The target is 7,8-dihydroneopterin aldolase from Fulvivirga: MGKITLEGLAFYSYHGYHAVERENGNHFELNITVDTDFSDAAENDDLAKTVDYEKLYAIAKTEMANTSKLLEHVVNNIGKRILKEEGVNEVEVSLSKFNPPINGECKRATVSMKFRH

The starting design is a 92-residue minibinder: MTKEQALRMLAAIAKFFAKLDAALPALDLMSEEGQFLFYYFLQNLRSARDQADPSDPEVRVKLIAVLAAGERLLRKIRRAQRRQRREHRRRR

Here is the predicted structure of the unmutated complex.
């Protein structure tokens, strides 16, 4: 059982609890890890025998183009969709909002969820 | 961040700065909404500085303009905050 990770996926998206956030947007970073058995792909140099990370990105891009109030909702939707992909045993999805608009210095606020069959 | 994503971000930030600047004379900065808008303004200013790659000439031009507009607006907001704090204290 191996892991495939897309790390540092950057998006300018319109998720946020406040209306001004959904109107003007924020910068986000998304990280996705899937657990999968790619032993055949590793042995035979065959993309068809592993989880294609371009498909993982396409799912993420679609969901990040929507507008949601809660980051938890975004993470839940991405994780559930990726878990349906063939060969995916477990998914971990992490979504960060940079420089969150709080009264304090904070580099990012992160919501993370794990999904398994 | 791609060039296209950076340009979209900078355009969105510039639009928000213009909208906030226009609203500032009537904005109660002591209210919950006013305080949140200030924190969101700071988020946008930090995001422009931290996330836009200035090595691309087109991104660099827009980044410079956005940072300059943000610095001017920050000075306006700070002046309005000081004035409104004095007014708020006199009501007590």
């Amino acid at each position: 059982m191996g892991k495939i990770t897309l790390e540092g996926l950057a998006f300018y998206s319109y998720h946020g609890y406040h209306a001004v956030e959904r109107e003007n947007g924020n910068h986000f970073e998304l990280n996705i890890t899937v657990d999968t058995d790619f032993s055949d792909a590793a042995e035979n140099d065959d993309l068809a025998k592993t989880v294609d990370y371009e498909k993982l990105y396409a799912i993420a891009k679609t969901e990040m183009a929507n507008t949601s109030k809660l980051l938890e909702h975004v993470v839940n939707n991405i994780g559930k969709r990726i878990l349906k992909e063939e060969g995916v045993n477990e998914v971990e999805v992490s979504l960060s909002k940079f420089n969150p608009p709080i009264n304090g210095e904070c580099k990012r606020a992160t919501v993370s969820m794990k999904f398994r069959h | 961040m791609t060039k296209e994503q950076a340009l979209r971000m900078l355009a969105a930030i510039a639009k928000f700065f213009a909208k906030l600047d226009a609203a500032l004379p009537a904005l109660d900065l002591m209210s919950e909404e006013g305080q949140f808008l200030f924190y969101y303004f700071l988020q946008n200013l930090r995001s422009a500085r931290d996330q836009a790659d200035p090595s691309d000439p087109e991104v660099r031009v827009k980044l410079i303009a956005v940072l300059a507009a943000g610095e001017r607006l920050l000075r306006k907001i700070r002046r309005a905050q000081r004035r409104q704090r004095r007014e708020h204290r006199r009501r007590r």

The site on the target spans strand residues A10 to Y12, N26, H27 and F98, helical residues V20, E21 and N24, and loops carrying Y14, H18, G25 and N99 to E105. All structures and binding outcomes here are predictions, with no affinity measurements behind them. Each mutant is compared with the parent sequence, the best design up to that point.

Q: F36, in the binder's second helix, rests against target H18, V20, E21 and P101. What does F36L do?

A: Predicted binding is greatly reduced. The mutant cannot be placed reliably on the target, so its contacts are unknown. Leucine may be too small to bridge the target's helix and P101 as the aromatic ring does.

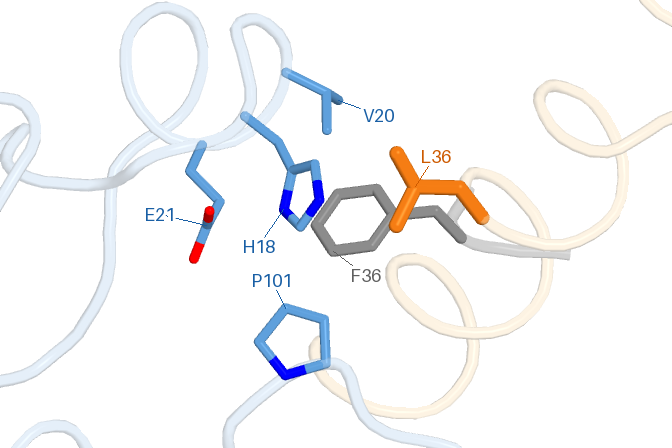
F36L is shown with the old side chain in gray, the new one in orange, and target H18, V20, E21 and P101 in blue. The close-ups each come from a single predicted structure, whose polar contacts are dashed; some don't hold up in repeat predictions, and the text doesn't count them.

Q: Binder Q43 hydrogen-bonds to target N26 and the F98 backbone and touches N99 and P101, while binder Q51 lies against target H27. How does Q43S/Q51H fare?

A: Predicted affinity is much higher, and this mutant becomes the parent sequence. S43 bonds to the target's N99 backbone and still touches P101, H51 reaches target H27 and F98, and binder S47 gains a hydrogen bond to N99. The smaller serine may let the helix settle against the loop, though this pair alone cannot assign credit.

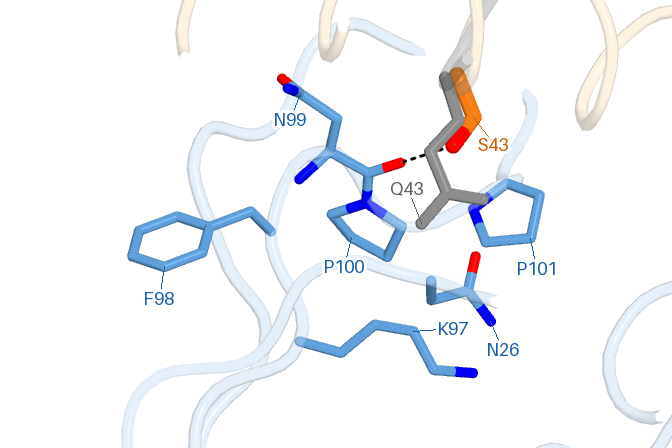
Q43S is shown with target N26 and K97 to P101.

Q: R8, in the binder's first helix, only grazes target Y12 and Y14. What follows from R8E?

A: Predicted binding is improved, and the mutation is carried forward. E8 lies against Y12 and hydrogen-bonds to Y14. Its carboxylate probably suits the tyrosine hydroxyl better than the longer arginine does.

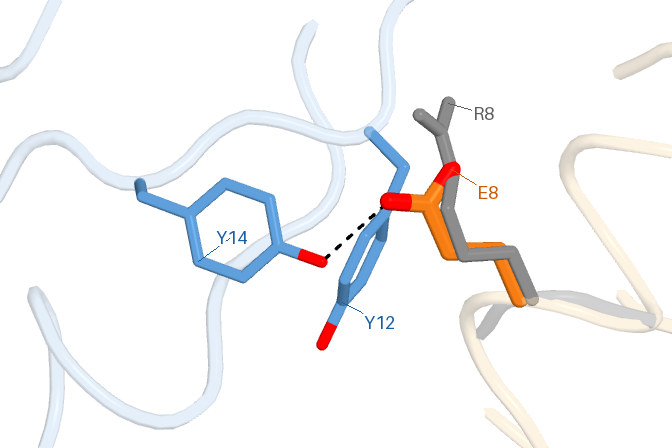
R8E appears beside target Y12 and Y14.

Q: Binder S43 bonds to the target's N99 backbone and touches P101. What happens with S43Q, with binder H51 still in place?

A: The mutation is predicted to weaken binding sharply, so S43 stays. Glutamine bonds to target N26 and the F98 and N99 backbones, but binder Y40 loses contact with P101 and binder S47 loses its bond to N99. The longer side chain seems to win its own hydrogen bonds at the expense of its neighbors' fit.

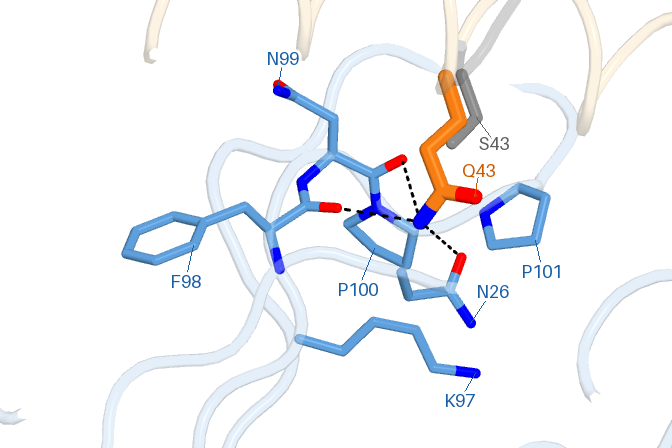
S43Q is drawn with target N26 and K97 to P101.

Q: Binder F36 contacts target H18, V20, E21 and P101, and binder Y39 covers target P101, I102 and N103. What is the effect of F36Q/Y39N?

A: Predicted affinity is lower. Q36 touches only H18, whereas N39 keeps the same loop partners. Lost nonpolar packing at position 36 is a plausible cause, consistent with F36L, but Y39N may contribute.

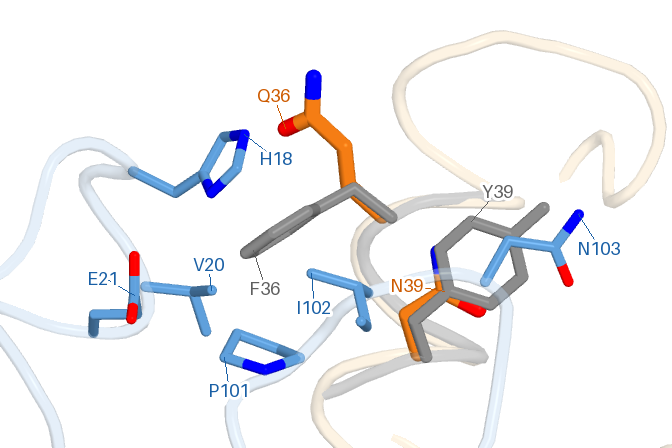
F36Q/Y39N is shown with target H18, V20, E21 and P101 to N103.

Q: Binder A12 sits against target Y12. How does A12I compare?

A: Predicted binding is reduced. Isoleucine touches target N24 as well as Y12, but binder E8 loses both tyrosine contacts and binder Q5 loses its bond to the target's A10 backbone. The branched side chain likely pushes the first helix out of position.

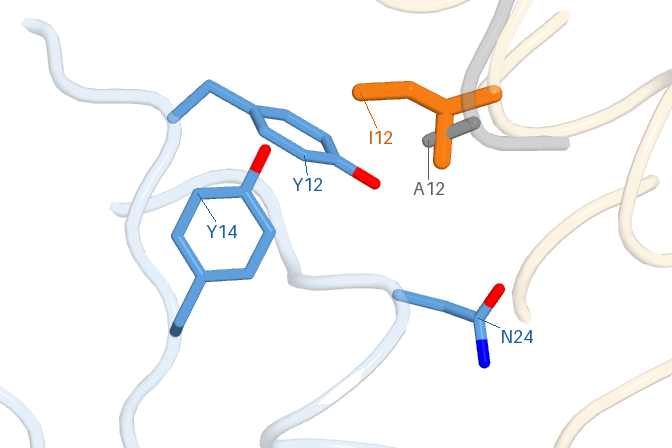
A12I appears with target Y12, Y14 and N24.

Q: Binder S47 hydrogen-bonds to target N99. What does S47N do?

A: It is predicted to strengthen binding and joins the parent sequence. N47 still bonds to N99, adds a bond to the target's F98 backbone, and nestles against both residues. An amide that can both donate and accept hydrogen bonds, with more reach than serine, may fit this polar patch better.

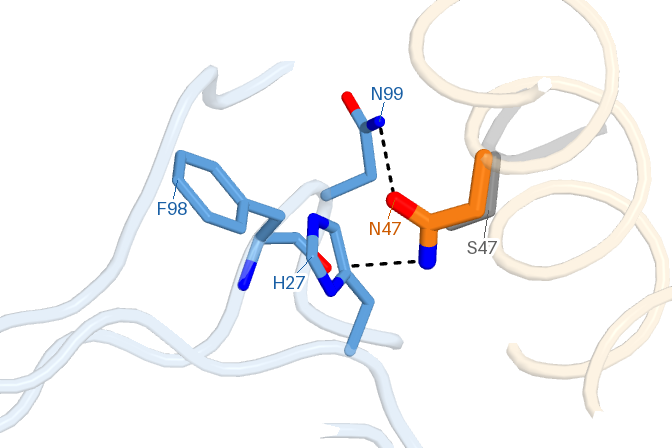
S47N is drawn beside target H27, F98 and N99.

Q: Binder F16 leans on target V20 and N24. What comes of F16V?

A: This mutant has lower predicted affinity. Valine keeps N24 but no longer reaches V20. New hydrogen bonds from binder K19 to target N24 and from binder Y39 to target N103 apparently cannot replace that hydrophobic contact.

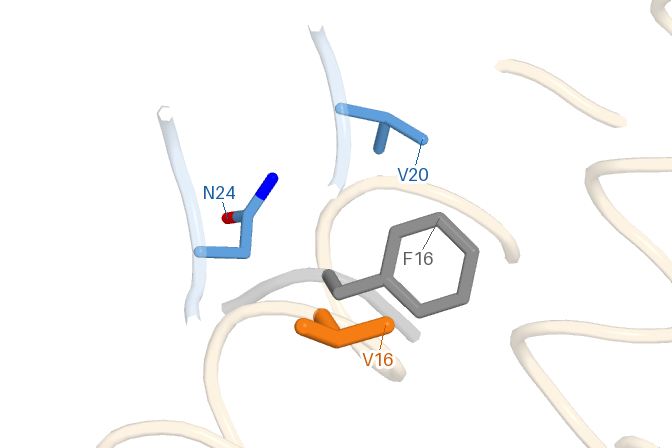
F16V is shown with target V20 and N24.

Q: Binder Y40 touches target V20, E21, N24 and P101 and bonds to the G25 backbone. How does Y40R fare?

A: Predicted binding is reduced by a wide margin. Arginine keeps the G25 bond and P101 contact and adds a bond to target N26, but leaves V20, E21 and N24. The ring's broad contact with the target helix probably matters more than extra polar bonds.

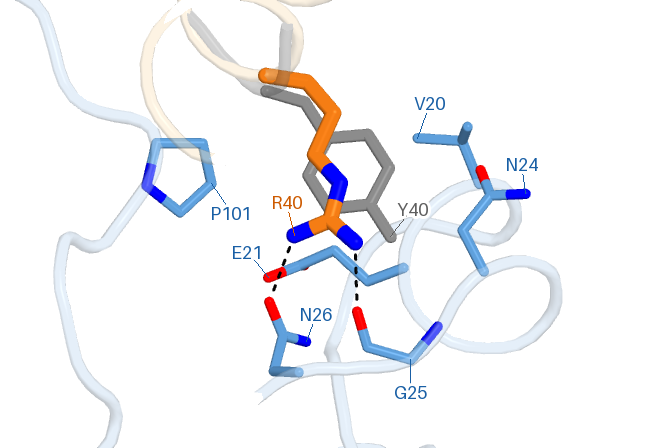
Y40R appears among target V20, E21, N24, G25, N26 and P101.

Q: Binder Q5 hydrogen-bonds to the backbone of target A10. What is the effect of Q5I?

A: Predicted binding is essentially unchanged, and the parent sequence stays. Isoleucine trades the bond for packing against target A10 and F11, which may be of similar value.

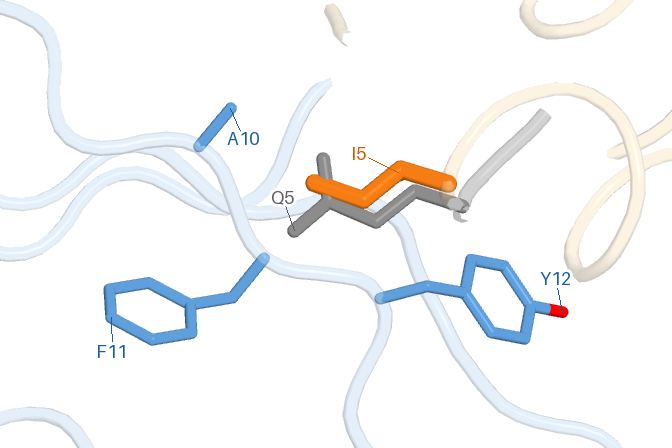
Q5I is drawn with target A10, F11 and Y12.

Q: What if the same glutamine, bonded to target A10, undergoes Q5V?

A: Predicted affinity is about the same. Valine only brushes target A10, F11 and Y12, while binder M9 picks up target H27. This suggests that neither bonding nor packing at position 5 contributes much.

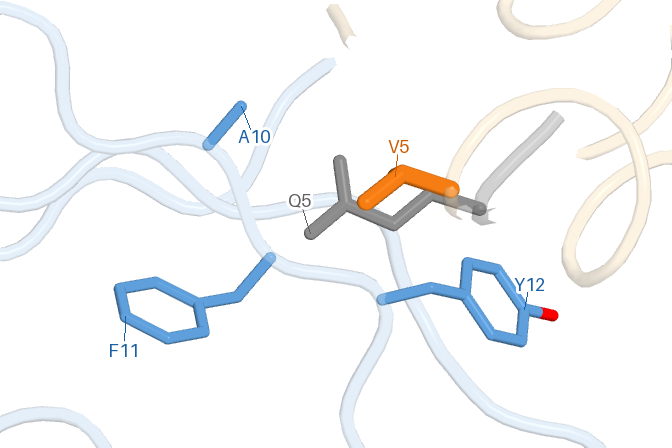
Q5V appears beside target A10, F11 and Y12.

Q: Binder M9 rests on target Y12. What does M9A do?

A: Predicted binding holds level, and M9 is retained. Alanine still touches Y12, so the long side chain appears dispensable. Elsewhere, binder N47 gains target H27 and binder R46 loses target E105.

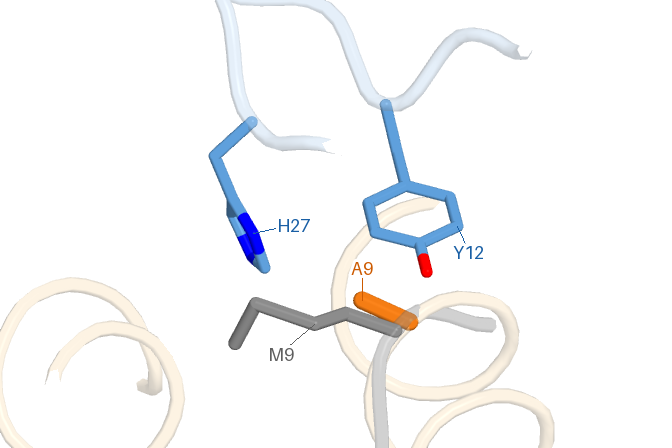
M9A is shown with target Y12 and H27.

Q: Binder Q5 bonds to the target's A10 backbone, and binder A12 meets target Y12. How does Q5A/A12N compare?

A: There is little change in predicted affinity, and neither mutation is kept. A5 just skims Y12, N12 contacts target Y12 and N24 and bonds to Y14, and binder F16 loses N24. Position 12 may tolerate a larger residue that offers a hydrogen bond, although the two mutations could offset each other.

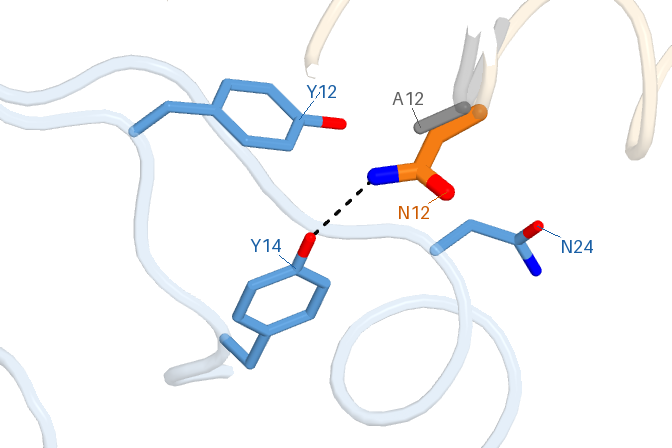
A12N is drawn with target Y12, Y14 and N24.

Q: Binder R46 touches target N99 and E105, while binder N47 contacts and hydrogen-bonds to target F98 and N99. What follows from R46K/N47I?

A: The pair is predicted to weaken binding. K46 keeps N99 and forms a salt bridge with E105, while I47 touches target H27 and N99 without hydrogen bonds. Losing the amide may outweigh the salt bridge and new bonds from binder Y39 and H51, but neither mutation is tested alone.

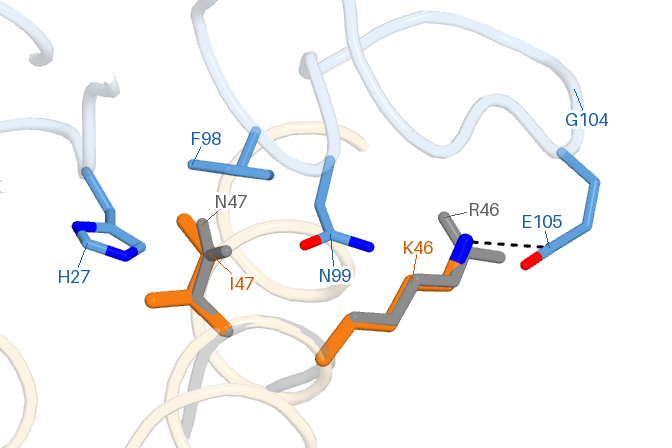
R46K/N47I appears with target H27, F98, N99, G104 and E105.

Q: Binder Q5 bonds to target A10, and S31, in a binder loop, has no lasting target contact. What does Q5I/S31T do?

A: Predicted binding is effectively unchanged, so the parent sequence stands. I5 again meets target A10 and F11, and binder K19 gains a bond to target N24. T31 finds no stable partner, which probably explains why it adds nothing evident to Q5I.

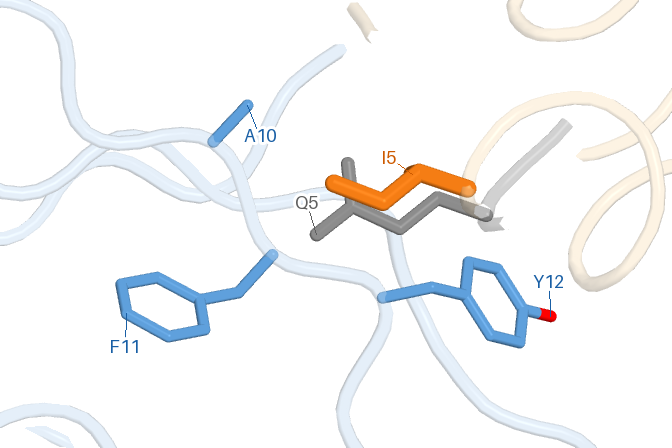
Q5I is shown beside target A10, F11 and Y12.

Q: Binder H51 lies against target H27 and F98. How does H51I fare?

A: Predicted affinity is similar, and H51 stays. Isoleucine makes no persistent contact, and binder N47 loses its F98 contacts and its packing against N99, though it keeps the N99 hydrogen bond. Binder M9 gains H27, but the contacts do not fully explain why these losses cost so little.

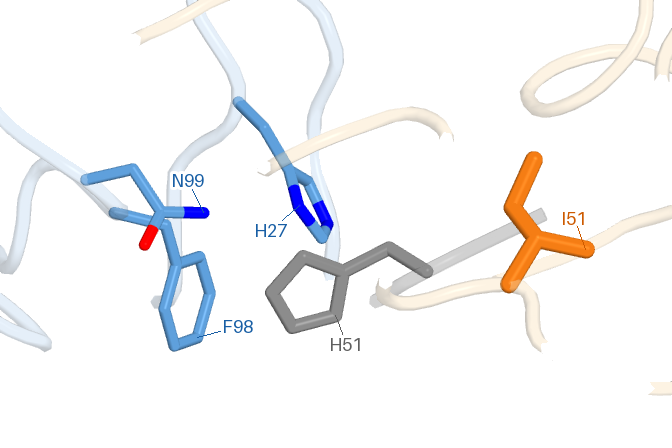
H51I is drawn with target H27, F98 and N99.

The best design overall carries R8E/Q43S/S47N/Q51H and has much higher predicted affinity than the start: MTKEQALEMLAAIAKFFAKLDAALPALDLMSEEGQFLFYYFLSNLRNARDHADPSDPEVRVKLIAVLAAGERLLRKIRRAQRRQRREHRRRR

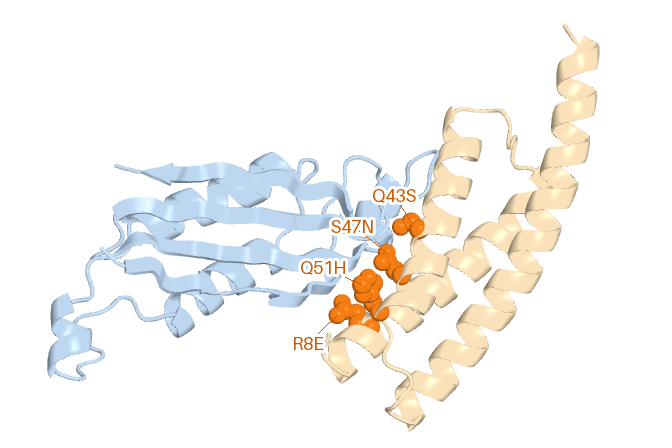
The final complex is shown with the target in pale blue, the binder in pale orange, and side chains that differ from the start as orange spheres.

Against this target, the predictions favor aromatic residues at binder positions 16, 36 and 40, all covering target V20, with F36 and Y40 also reaching P101. Beside target N99, they favor a small serine at binder position 43 and an asparagine at 47. Near target Y12 and Y14, they favor glutamate at binder position 8, with alanine sufficient at 12. Binder positions 5, 9, 31 and 51 tolerate the substitutions tried. The changes to avoid are replacing the aromatic rings, restoring glutamine at 43, putting isoleucine at 12 and, less certainly, making 47 nonpolar. Extra hydrogen bonds are not expected to help when they cost the packing around target V20 and P101.